Scientist: The target is a PPC domain-containing protein, or possibly one domain of it: MRSTLINTGRTFMLALDHGEDFFTGLTAFCSEQGIRAGFIPSFVGGFSTARLVGSCTPLANPEAPLWEEITVETLEALGGGTLAWDTEEEHLAPHIHVAAGLKGDSAHGRVSHLLDATVQFICEIPIIEVLGSENRPGLTRRRAAELYDVPLLGFGTGL

The starting design is a 65-residue minibinder: SDEKAFLEREARLSYLYRELSFVKSLYFSAQVNGDSPEVVDKYAAEIEELREQIRAVRAEEEREN

Backbone model:
């Protein structure tokens, strides 16, 4: 287990409009506001399309991460995640999961990592900034070769 | 020109960084699963292409700064 005290900065409400690219809108907003670390406690919205990491069958190796994508259409979503600075590529690396209900199939949802999405009608996204220093964002993200090269959350203190 | 150019660059960077992250995961998976050298080399080439495109967009960003 690893933990750190975070200091929060500004709190924003971001509304993404119909037809916008979800991650483009999110990352452009963060760039414009100088947000290099933060979190989204929850958001609500709709998507005309979404790419998710998904599993259709049991994994042959249950310890390995799943790197299989699916595309779903016409969905409503509850989601959330973290905004952390990729220290290797030097960019904001959002980590967003959603629980999505499909049109006409409300009992059969999709819950996983969001890779890409196009907004349908609106997404309402509260964003809480996590403070750091000019050279050390409060939350970081770095791939861990020792753990299947999974991008892991790190702290501005290096812990 | 400036606001529109900023949004267009951010859109390109957002896409490129997400694809880079995903292809890096595919590259690692191909290596540990012992996929053919052709498959591994394909992902390695895709990573380099994505990094080159990111460098090009960042160069545009510096000129607009």
């Amino acid at each position: 287990m690893r933990s750190t005290l975070i200091n929060t900065g500004r709190t924003f409400m971001l509304a993404l409009d119909h037809g916008e690219d979800f991650f483009t809108g999110l990352t452009a907003f963060c760039s414009e506001q100088g947000i290099r670390a933060g979190f989204i406690p929850s958001f609500v919205g709709g998507f005309s399309t979404a790419r998710l990491v998904g599993s259709c069958t049991p994994l042959a190796n249950p310890e390995a991460p799943l790197w299989e994508e699916i595309t779903v259409e016409t969905l409503e979503a509850l989601g959330g995640g973290t905004l952390a600075w990729d220290t290797e590529e030097e960019h904001l690396a959002p980590h967003i999961h959603v629980a999505a209900g499909l049109k006409g199939d409300s009992a059969h949802g999709r819950v996983s990592h969001l890779l890409d999405a196009t907004v349908q009608f609106i997404c309402e996204i509260p964003i809480i900034e996590v403070l750091g220093s000019e050279n050390r964002p409060g939350l970081t993200r770095r791939r861990a070769a020792e753990l299947y090269d999974v991008p892991l959350l790190g702290f501005g203190t290096g812990l | 020109s400036d606001e529109k150019a900023f949004l267009e660059r951010e859109a390109r960077l957002s896409y490129l960084y997400r694809e880079l992250s995903f292809v890096k995961s595919l590259y690692f998976s191909a290596q540990v699963n012992g996929d053919s050298p052709e498959v591994v080399d394909k992902y390695a080439a895709e990573i380099e292409e994505l990094r080159e495109q990111i460098r090009a967009v960042r160069a545009e960003e510096e000129r607009e700064n």

Where do they meet?

Colleague: The binder's first helix lies across a mostly acidic site. On the target, it runs from helical residues F23, T24, A28 and E32, past D21, D116, E89 and H91, to R143, Y148 and D149. The binder's second helix also reaches target E89 and E90. All structures and binding effects here are computed predictions, not laboratory measurements.

Scientist: Each mutant is compared with the parent, the best design so far. What does Y17S+R18L+S25Y do?

Colleague: Binder Y17 rests on target E89 and H91. R18 forms salt bridges with target D21 and D116 and contacts F23 and L115, while S25 touches target W67 and hydrogen-bonds to R143. The combination is predicted to be very harmful, and no reliable binding pose emerges. Losing arginine's charge pairing could be costly, but the edits cannot be judged separately.

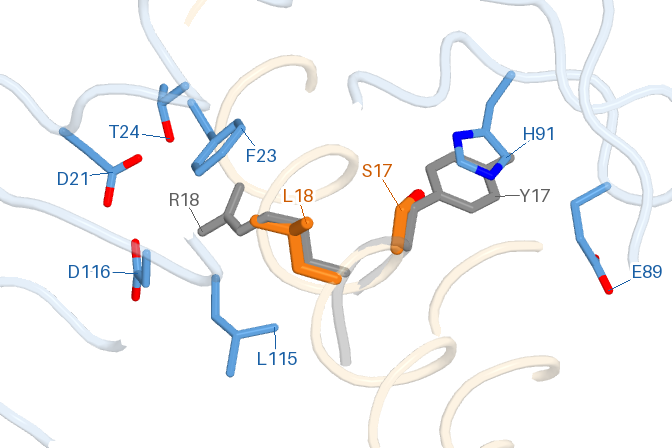
R18L and Y17S are overlaid on the parent's pose near target D21, D116, E89 and H91, with old side chains gray, new ones orange and target residues blue. Here and below, any dashes link polar atoms that lie close in one sampled model; the discussion ignores those that don't recur across predictions.

Scientist: What about K24N?

Colleague: Binder K24 pairs with target E89 and lies against R143, despite their like charges. The mutant is far inferior by the score and cannot be placed on the target with confidence. Asparagine is shorter and neutral, so the lysine's reach and attraction to E89 probably matter.

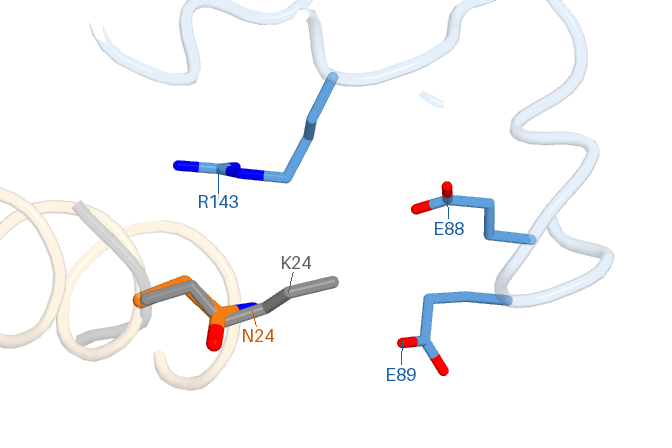
K24N is overlaid on the parent's pose beside target E88, E89 and R143.

Scientist: And reversing a charge with E3R?

Colleague: Binder E3, near the start of the first helix, has no lasting contact with the target. The edit is a predicted gain, and this mutant becomes the parent. R3 forms a salt bridge with target E32, plausibly gripping a residue that glutamate would repel. Other contacts shift too: binder S14 engages target T24 and K24 pairs with E88, while binder A11, Y17 and R18 give up some contact.

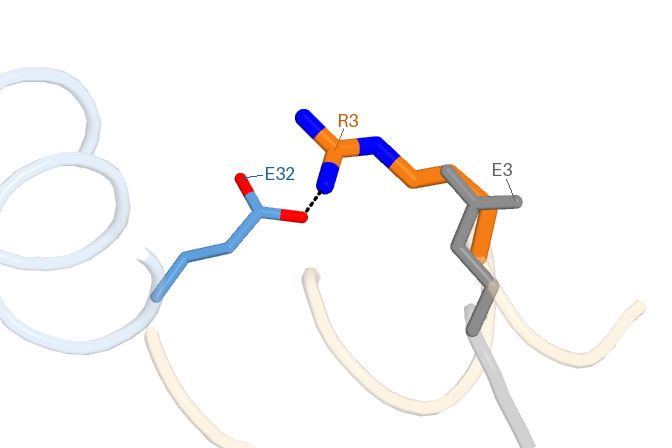
E3R is shown with target E32.

Scientist: What happens with F6Y?

Colleague: Binder F6 lies against target E32. Adding the hydroxyl is predicted to be harmful. Y6 hydrogen-bonds to target S31, but binder S14 loses target T24 and binder R51 loses target E88. New contacts by binder Y17 and N33 apparently do not compensate.

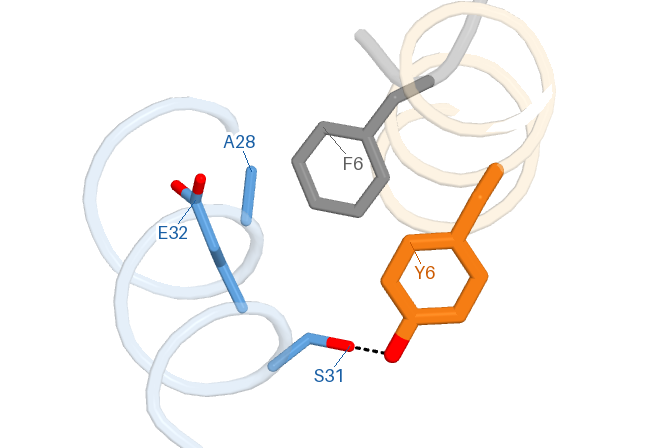
F6Y is shown with target A28, S31 and E32.

Scientist: How does S25D fare?

Colleague: In this parent, binder S25 hydrogen-bonds to target R143. The edit is predicted to be helpful and is carried forward alongside E3R. D25 forms a salt bridge with R143, so the likely benefit is a negative charge facing a positive spot on this acidic surface.

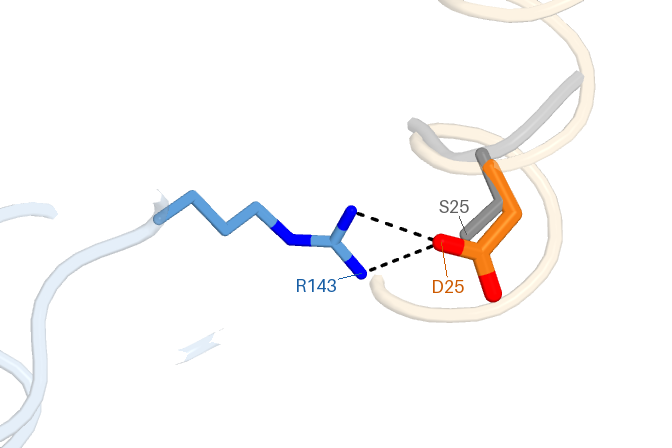
S25D is shown with target R143.

Scientist: What does F28Y do?

Colleague: Binder F28 sits against target Y148 and D149. The edit is predicted to be harmless, but brings no advantage, so the parent stays. Y28 touches the same residues, suggesting that the ring does the work and the hydroxyl adds little.

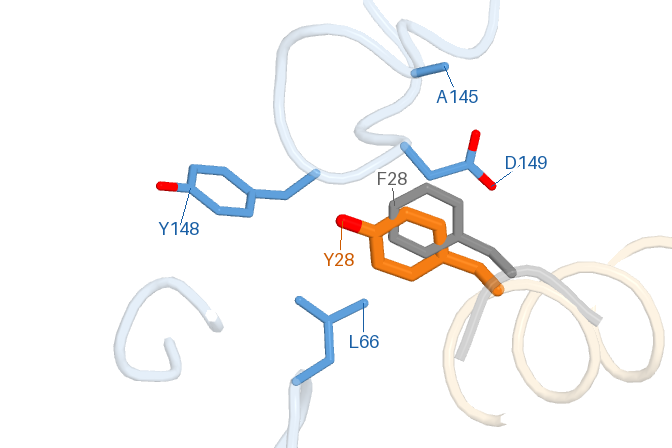
F28Y is shown with target L66, A145, Y148 and D149.

Scientist: And V57I, in the second helix?

Colleague: Binder V57 makes no regular contact with the target. The mutant is level with the parent by the score and is not adopted. Isoleucine stays clear too, so its extra carbon presumably has nothing to offer the interface.

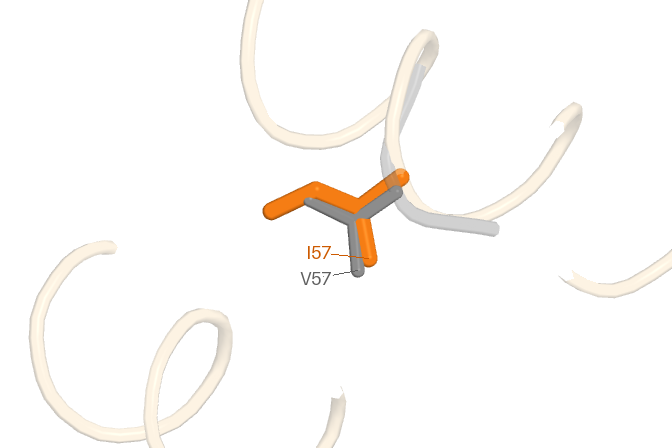
V57I is shown with no target residue close enough to draw.

Scientist: What about introducing a charge with V39E?

Colleague: Binder V39, also in the second helix, is off the interface. There is no predicted gain or loss, and valine stays. E39 finds no target partner and is probably too distant for its charge to count.

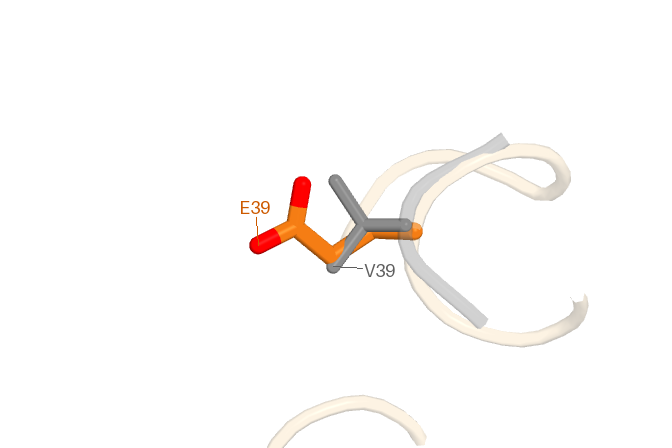
V39E is shown with no target residue in range.

Scientist: How does R58K compare?

Colleague: Binder R58 hydrogen-bonds to the backbone of target E90. The swap is predicted to be harmless, though no better, so the parent is unchanged. K58 makes the same bond, suggesting that either long, positive donor serves.

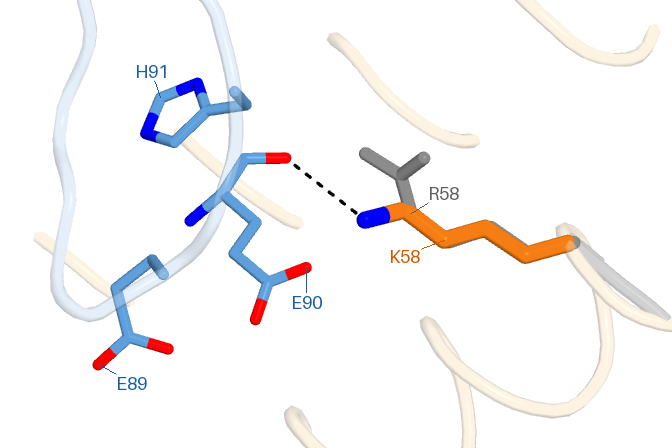
R58K is shown with target E89, E90 and H91.

Scientist: What comes of R3Q+F28Y+V32S?

Colleague: Binder R3 pairs with target E32, F28 leans on target Y148 and D149, and V32 has no stable partner. Together the edits give a large predicted loss. Q3 hydrogen-bonds to E32 without charge pairing, Y28 shifts from Y148 to R143 while keeping D149, and S32 stays unengaged. Binder S14 also gains a bond to target T27. Since F28Y alone is neutral, suspicion falls on the other edits or the combination, but the cause is not isolated.

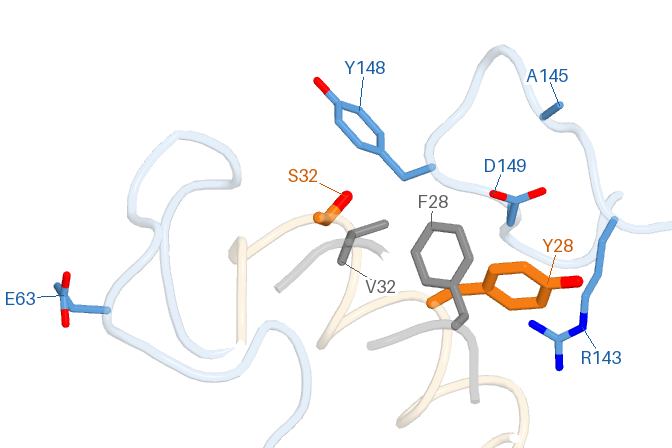
F28Y and V32S are shown with target E63, R143, A145, Y148 and D149.

Scientist: And F28L?

Colleague: That replaces the binder ring lying on target Y148 and D149. The mutant is inferior by the score. L28 still touches both, so the contacts alone do not explain it. Perhaps a flat ring covers this patch better than a smaller, branched side chain.

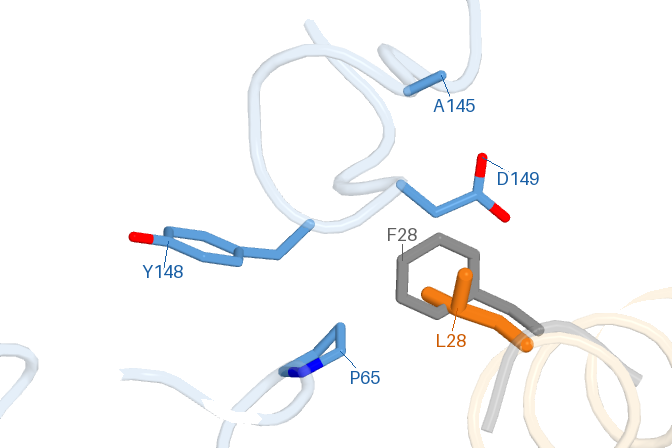
F28L is shown with target P65, A145, Y148 and D149.

Scientist: What does F6Q do?

Colleague: In the current parent, binder F6 rests against target S31 and E32. Glutamine here is predicted to be strongly harmful. Q6 holds no consistent contact, probably because a flexible, polar chain cannot replace the ring's broad face against the target helix.

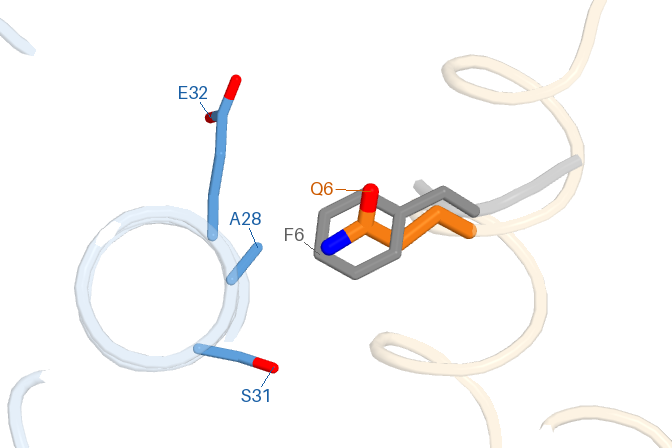
F6Q is shown with target A28, S31 and E32.

Scientist: How about R3L?

Colleague: Binder R3 has its salt bridge to target E32. The result is a predicted loss. L3 no longer engages the target, which supports the idea that contact with E32 is useful, beyond merely removing the original glutamate.

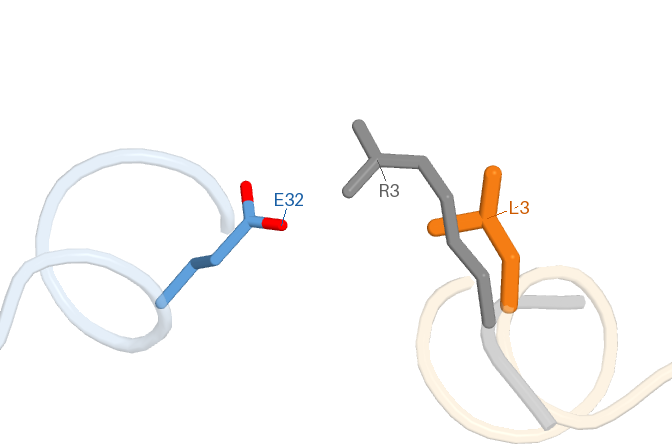
R3L is shown with target E32.

Scientist: And F6K?

Colleague: It puts a positive charge where the binder's ring meets target S31 and E32. By the score, this mutant is far inferior. K6 forms no persistent contact, even with E32 nearby, and binder E10 loses its hydrogen bond to S31. With tyrosine and glutamine also faring worse, this spot seems to prefer a nonpolar ring.

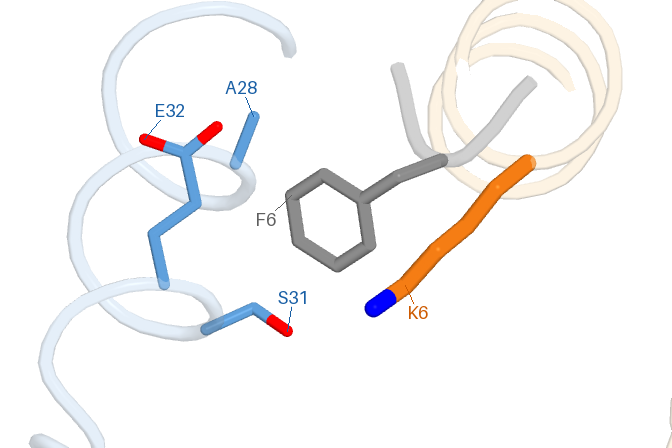
F6K is shown with target A28, S31 and E32.

Scientist: What happens with Y17F+F22H+F28Y?

Colleague: Binder Y17 hydrogen-bonds to the backbone of target E89 and rests on H91. F22 has no steady partner in this parent, and F28 lies on target Y148 and D149. The set is predicted to be helpful, and all three edits enter the parent. F17 presses against both E89 and H91, H22 stays free, and Y28 keeps the same neighbors. Binder K24 also settles against E89. Better packing around E89 may explain the gain, but no single edit can take the credit.

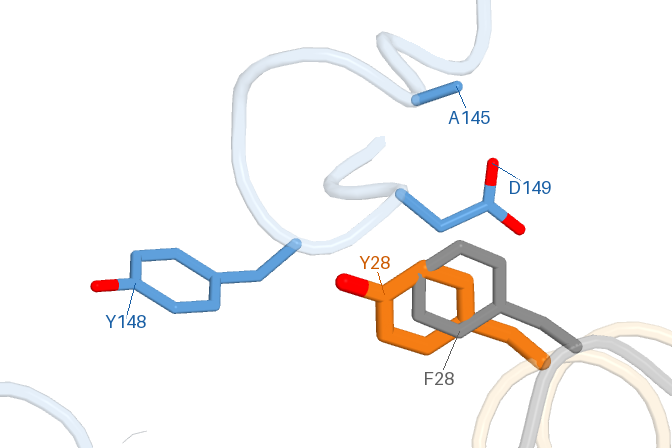
F28Y is shown with target A145, Y148 and D149.

Scientist: And R3Y on that parent?

Colleague: Binder R3 is still paired with target E32. The edit is predicted to be harmless, with no improvement, so arginine stays. Y3 lies against E32, which suggests that ring packing can stand in for the salt bridge in this background.

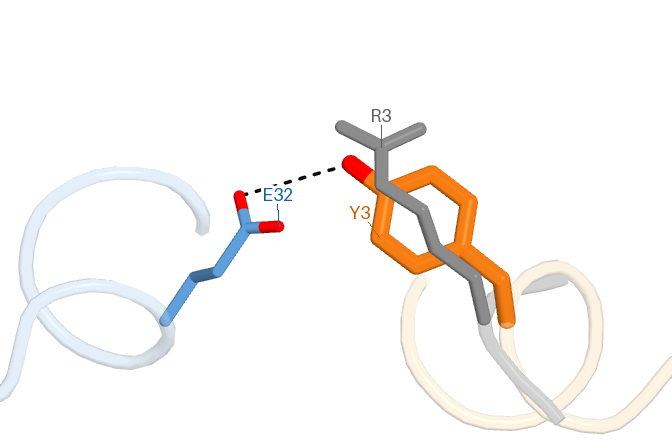
R3Y is shown with target E32.

Scientist: Which design comes out best overall?

Colleague: The one carrying E3R+Y17F+F22H+S25D+F28Y. It is far superior to the start by the score, and its interface is predicted with confidence.

Its sequence is: SDRKAFLEREARLSYLFRELSHVKDLYYSAQVNGDSPEVVDKYAAEIEELREQIRAVRAEEEREN

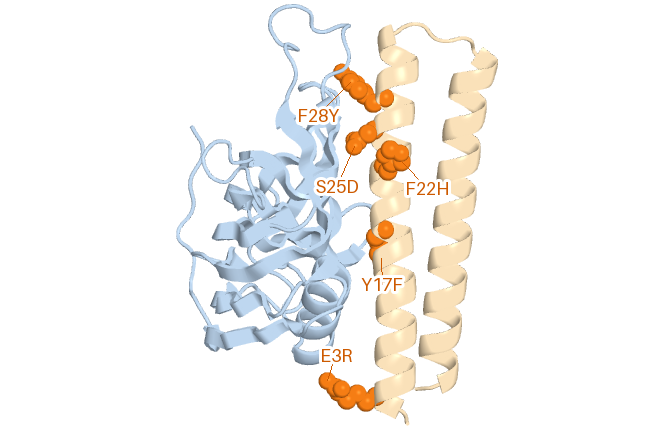
The whole final complex shows the target in pale blue and the binder in pale orange, with side chains that differ from the start as orange spheres.

Scientist: So what does this target want from a binder?

Colleague: The predictions favor a helix that matches the target's charges locally. Binder K24 pairs with target E88 and E89, and D25 with target R143. Binder R18 holds target D21 and D116, although its contribution is never isolated. Position 3 favors a side chain that engages target E32, with arginine and tyrosine comparable. From the second helix, R51 joins the pairing with target E88 and E89, and position 58 accepts arginine or lysine against the backbone of target E90.

The predictions also favor rings at the packing sites: phenylalanine at binder position 6 against target S31 and E32, and phenylalanine or tyrosine at 28 against target Y148 and D149. The best design has another phenylalanine at 17, on target E89 and H91. They argue against asparagine at 24, leucine at 3 or 28, and polar or charged replacements at 6. The edits at 39 and 57, away from the target, make no predicted difference.